Interviewer: The target is a bacterial DUF1810 domain-containing protein: MSDRLDRFVEAQDPVIDRALEELRAGRKQSHWMWFVFPHIAGLGRSPMAQKYALASLDEARAYLAHPILGPRLHEATEAVLIHCDQNGRPNRSIHEIFGSPDDLKFHSSMTLFHKAAPDDLLFAQALDAFFDGVEDEETLKRL

The starting design is an 82-residue minibinder: MIEEEIERFFREIFREGEEFMKKRPSRESIDLFLREVNRRFFEEFGSKAGGDERLARRIRRINFRNYLRLHRFLEELLEELQ

How does it sit on the target?

Designer: It has no reliable placement. Every structure and effect here is a computed prediction, unconfirmed by experiment. Each mutant is compared with the best design so far, the reference.

Interviewer: Binder Arg61, in helix 3, has no defined partner. What does Arg61Lys do to the strength of the complex?

Designer: Nothing notable is predicted. Exchanging one positive side chain for another leaves the binder unplaced, and the start remains the reference.

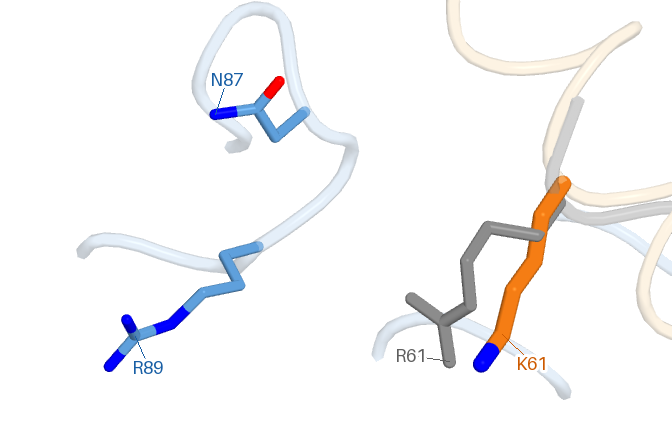
Arg61Lys, with the old side chain gray, the new one orange, and target Asn87 and Arg89 blue. In every panel, a dashed line is a polar contact in that particular model; the discussion ignores those that don't recur across predictions.

Interviewer: Would you expect Glu28Ala and Asp31Ala in helix 2, with Tyr67Arg in helix 3, to destabilise the complex? None has an established contact beforehand.

Designer: No, it is likely stabilised, and this becomes the reference. Arg67 forms a salt bridge with target Glu78 and a hydrogen bond to target Gln125. Ala31 rests against target Glu75, which Ala28 grazes. Removing acids and adding a base plausibly suits this acidic surface, though no single replacement can take the credit.

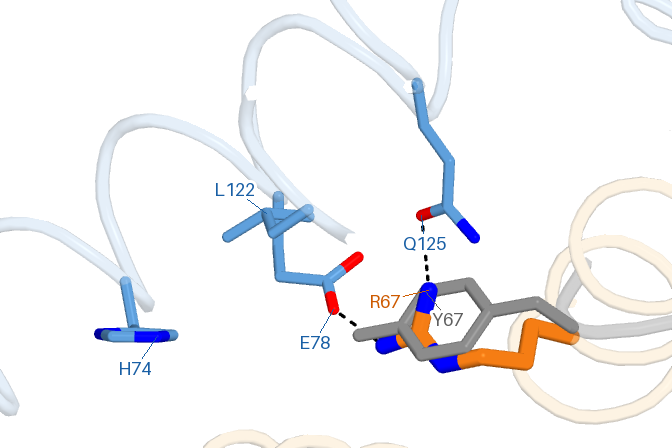
Tyr67Arg with target His74, Glu78, Leu122 and Gln125.

Interviewer: Binder Arg27, in helix 2, lies against target Arg24. What would you expect Arg27Phe to do to binding?

Designer: Strengthen it greatly, by prediction, so we keep it. Phe27 still meets that arginine, presumably without the repulsion between like charges.

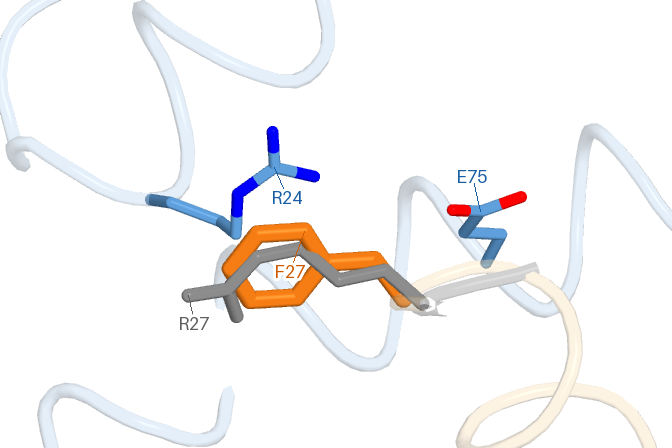
Arg27Phe with target Arg24 and Glu75.

Interviewer: In helix 3, binder Arg60 and Arg67 pair with target Asp128 and Glu78, while Phe64 covers a target patch including Leu81, Gly88 and Ala129. What do Arg60Gly, Phe64Arg and Arg67Lys do to the complex?

Designer: Weaken it greatly in the prediction, leaving no dependable pose. Disturbed salt bridges and lost aromatic packing could both contribute.

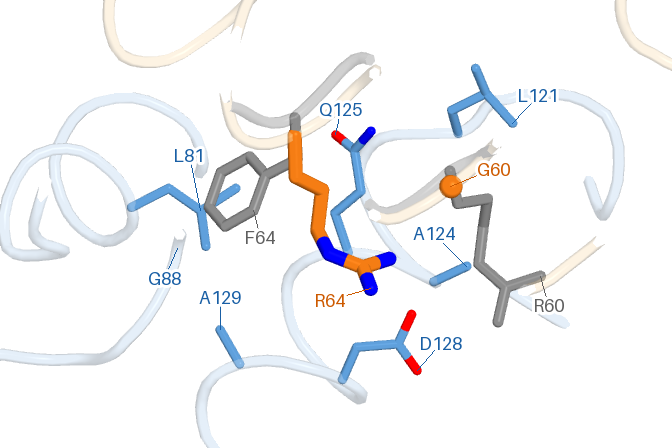
Phe64Arg and Arg60Gly overlaid on the reference pose, with target Leu81, Gln125 and Asp128.

Interviewer: Binder Asn38, in helix 2, touches target Leu121, and His71, in helix 3, touches target Glu78 and Ile82. Would Asn38Asp with His71Leu destabilise the complex?

Designer: Yes, severe destabilisation is predicted, and the placement becomes uncertain. An added acid near target Asp120 may be costly in this background, but the two effects cannot be separated.

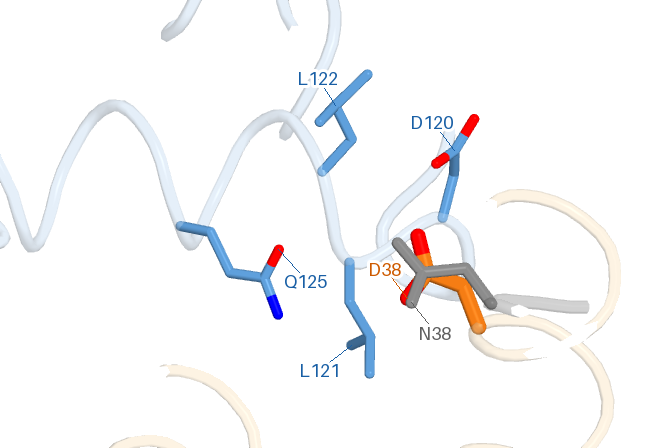
Asn38Asp with target Asp120, Leu121, Leu122 and Gln125.

Interviewer: Binder Ala28 and Ala31 sit by target Glu75, and His71 by target Glu78 and Ile82. How should Ala28Glu, Ala31Asn and His71Arg affect binding?

Designer: I expect much weaker binding. Glu28 finds no lasting partner, Asn31 and Arg71 only brush the target, and Phe27 leaves target Arg24. Larger polar groups may prevent a close fit.

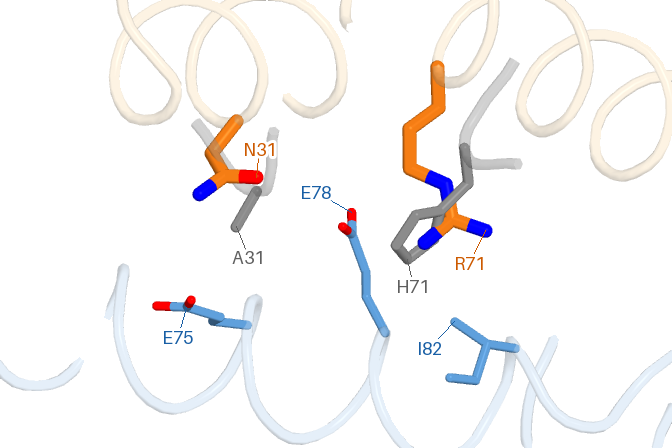
His71Arg and Ala31Asn with target Glu75, Glu78 and Ile82.

Interviewer: Binder Arg72, in helix 3, hydrogen-bonds to the backbone of target Ile82 and Cys84. What does Arg72Asn do to the complex?

Designer: It is predicted to weaken it. Asn72 merely grazes target Ile82, probably being too short to make those bonds.

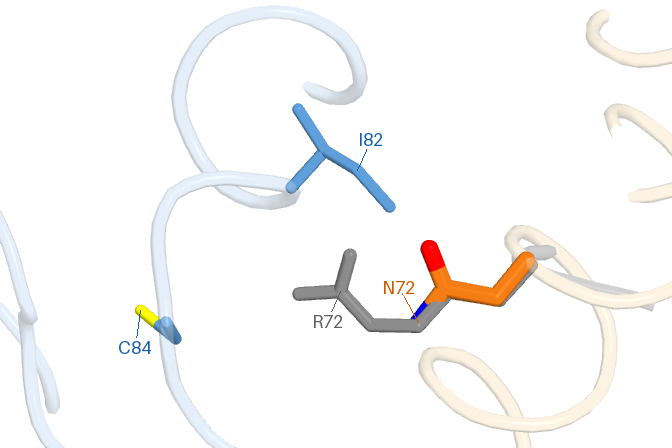
Arg72Asn with target Ile82 and Cys84.

Interviewer: Binder Phe42, in helix 2, leans on target Asp119. Would you expect Phe42Leu to destabilise the complex?

Designer: No, it is likely stabilised, giving a new reference. Leu42 touches the same residue, so the contacts do not explain the gain.

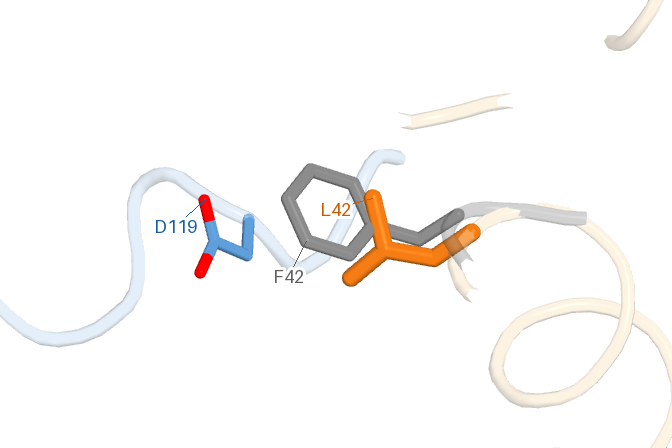
Phe42Leu with target Asp119.

Interviewer: Binder Phe27 meets target Arg24, Arg35 meets target Pro71 and His74, and Arg65 meets target Asn87. What would Phe27Tyr, Arg35Leu and Arg65Gln do to binding?

Designer: The prediction is much weaker binding, with no settled pose. Losing positive charges against an acidic target may hurt, as might the added hydroxyl.

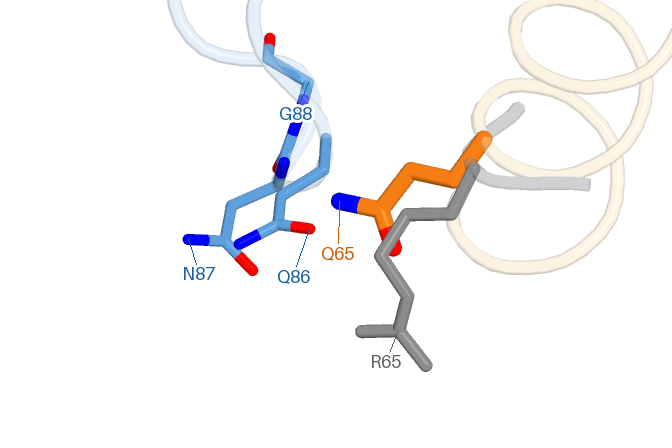
Arg65Gln overlaid on the reference pose, with target Gln86, Asn87 and Gly88.

Interviewer: Binder Leu34 touches target Glu78, Phe64 covers the patch around target Leu81, and Leu68 touches target Ile82 and Cys84. What do Leu34Val, Phe64Ala and Leu68Ser do to the complex?

Designer: Sharply reduce its computed strength, leaving the binder unplaced. All three side chains shrink, which probably strips hydrophobic packing from both helices.

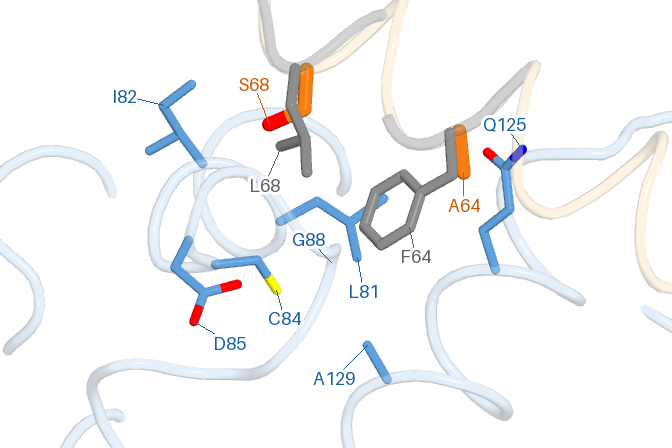
Phe64Ala and Leu68Ser overlaid on the reference pose, with target Leu81, Ile82, Cys84 and Gly88.

Interviewer: Would Phe27Arg, reverting the binder residue against target Arg24, destabilise the complex?

Designer: Yes, a large loss is predicted, with no clear placement. This mirrors the earlier gain and again suggests charge repulsion.

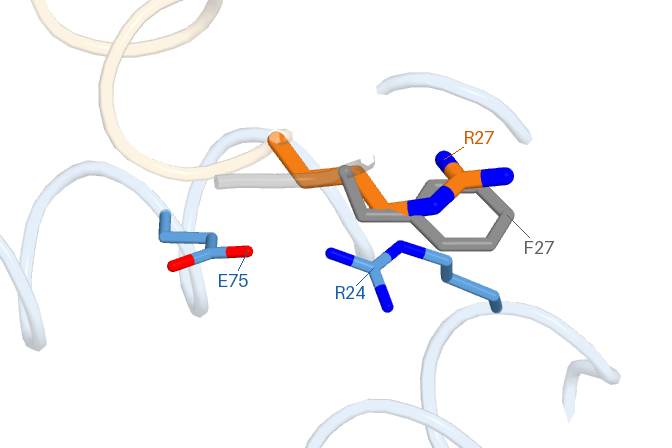
Phe27Arg with target Arg24 and Glu75.

Interviewer: Binder Leu34 contacts target Glu78, Arg65 contacts target Asn87, and Leu68 contacts target Ile82 and Cys84. What do you expect from Leu34Met, Arg65Glu and Leu68Ile?

Designer: Far weaker predicted binding. No convincing pose emerges. The charge reversal is one suspect, but this mutant does not isolate it.

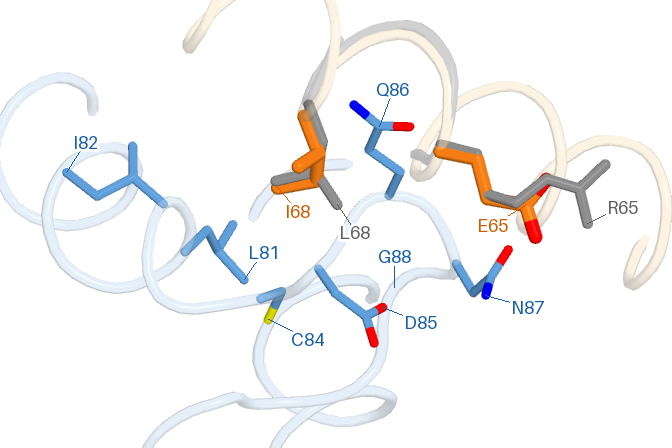
Leu68Ile and Arg65Glu with target Ile82, Cys84, Asp85 and Asn87.

Interviewer: Binder Arg60 pairs with target Asp128, His71 touches target Glu78 and Ile82, and the binder's own Glu75 grazes target Arg24 and Ile82. What do Arg60Asn, His71Ile and Glu75Tyr do to the complex?

Designer: Weaken it greatly, as modelled, and the pose becomes unreliable. Asparagine cannot keep the salt bridge, which may be part of the reason.

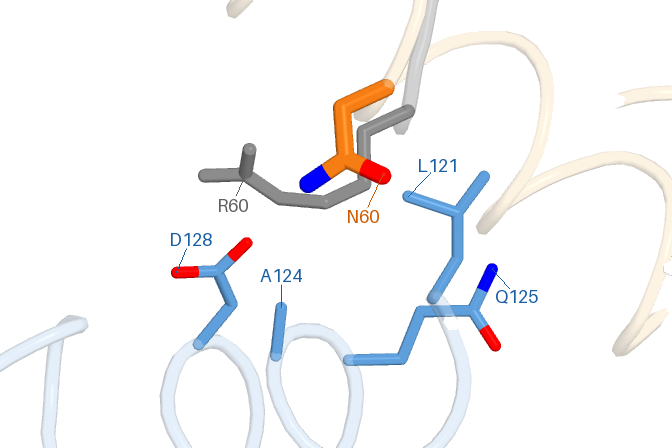
Arg60Asn with target Leu121, Ala124, Gln125 and Asp128.

Interviewer: Binder Asn38 now hydrogen-bonds to target Asp120, while binder His71 and Glu75 sit as just described. Would Asn38Asp, His71Leu and Glu75Asn destabilise the complex?

Designer: No, it is likely stabilised, and all three carry forward. Leu71 nestles against target Leu81 and Ile82, a plausible hydrophobic match, and Phe27 gains target Glu75, Glu78 and Ala79. Asp38 touches target Leu121 despite the nearby charge of target Asp120, while Asn75 makes only glancing contact. Two of these replacements fared badly together earlier, so Asn75, Leu42 or both apparently change their effect.

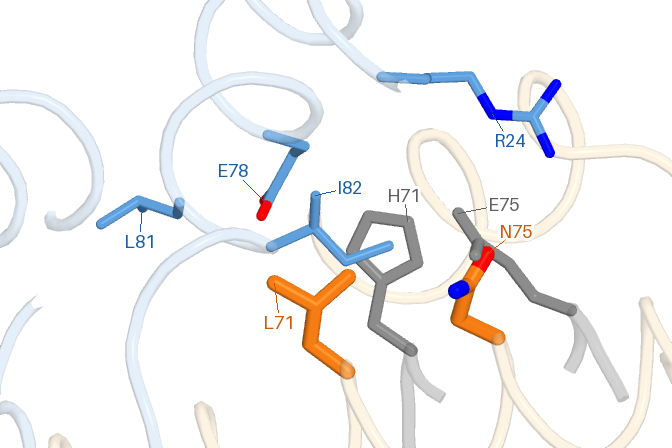
His71Leu and Glu75Asn with target Arg24, Glu78, Leu81 and Ile82.

Interviewer: Binder Phe27 now spans target Arg24 and the helix around target Ala79, and Arg72 bonds to the backbone of target Cys84. What would Phe27Asn with Arg72Lys do to binding?

Designer: I expect it to weaken greatly. Lys72 keeps that bond, but Asn27 retains only target Arg24. That points to the missing ring, without proving it.

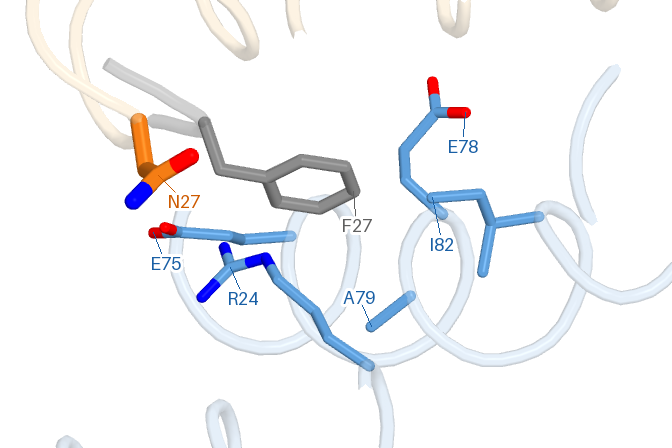
Phe27Asn with target Arg24, Glu75, Glu78, Ala79 and Ile82.

Interviewer: In helix 3, binder Leu68 lies against target Cys84 and Gly88, and Leu78 just reaches target Arg24. What do Leu68Ile and Leu78Trp do to the complex?

Designer: Strengthen it, by prediction, and both are kept. Ile68 meets target Leu81 and Gly88, Trp78 lies on target Arg24, and binder Arg69 gains a hydrogen bond to the backbone of target Gln86. A broad ring may suit arginine's flat charged group, though either replacement could be responsible.

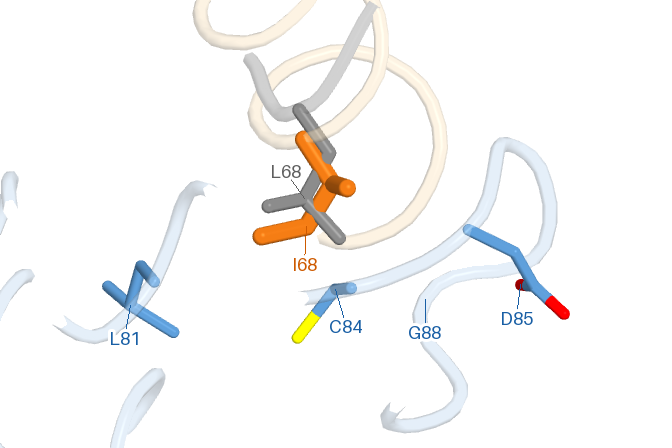
Leu68Ile with target Leu81, Cys84, Asp85 and Gly88.

Interviewer: Which design is best overall?

Designer: That mutant, which is predicted to bind far better than the start and has a confidently modelled interface: MIEEEIERFFREIFREGEEFMKKRPSFASIALFLREVDRRFLEEFGSKAGGDERLARRIRRINFRNRIRLLRFLNELWEELQ

It carries Arg27Phe, Glu28Ala, Asp31Ala, Asn38Asp, Phe42Leu, Tyr67Arg, Leu68Ile, His71Leu, Glu75Asn and Leu78Trp.

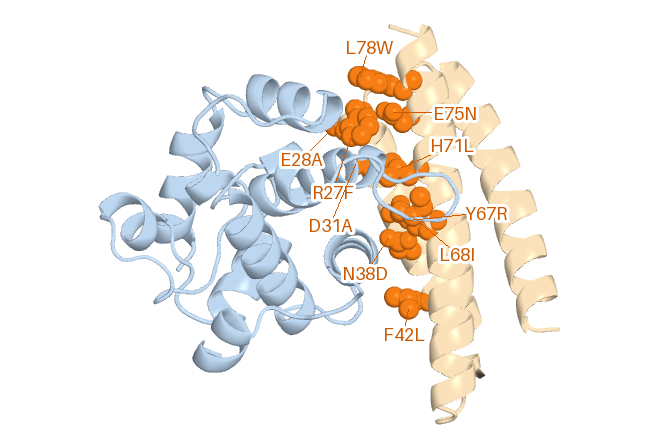
The final complex, with the target pale blue, the binder pale orange, and side chains that differ from the start as orange spheres.

Interviewer: What does this target want from a binder?

Designer: The predictions favor a hydrophobic face on helices 2 and 3, edged with arginines. Single replacements support binder Phe27 against target Arg24, Leu42 by target Asp119, and the long Arg72 reaching the backbone of target Cys84.

Grouped replacements suggest the rest: small residues at binder positions 28 and 31 by target Glu75, and Arg60 and Arg67 paired with target Asp128 and Glu78. They also favor nonpolar binder residues at 64, 68 and 71 around target Leu81, Ile82 and Gly88, with binder Trp78 beside target Arg24.

They argue against a positive charge at binder position 27, shortening Arg72, shrinking the hydrophobic side chains together, or placing acids opposite target Glu75. Asp38 with Leu71 is favored in only one of the backgrounds tried, so judge that pair alongside its neighbors.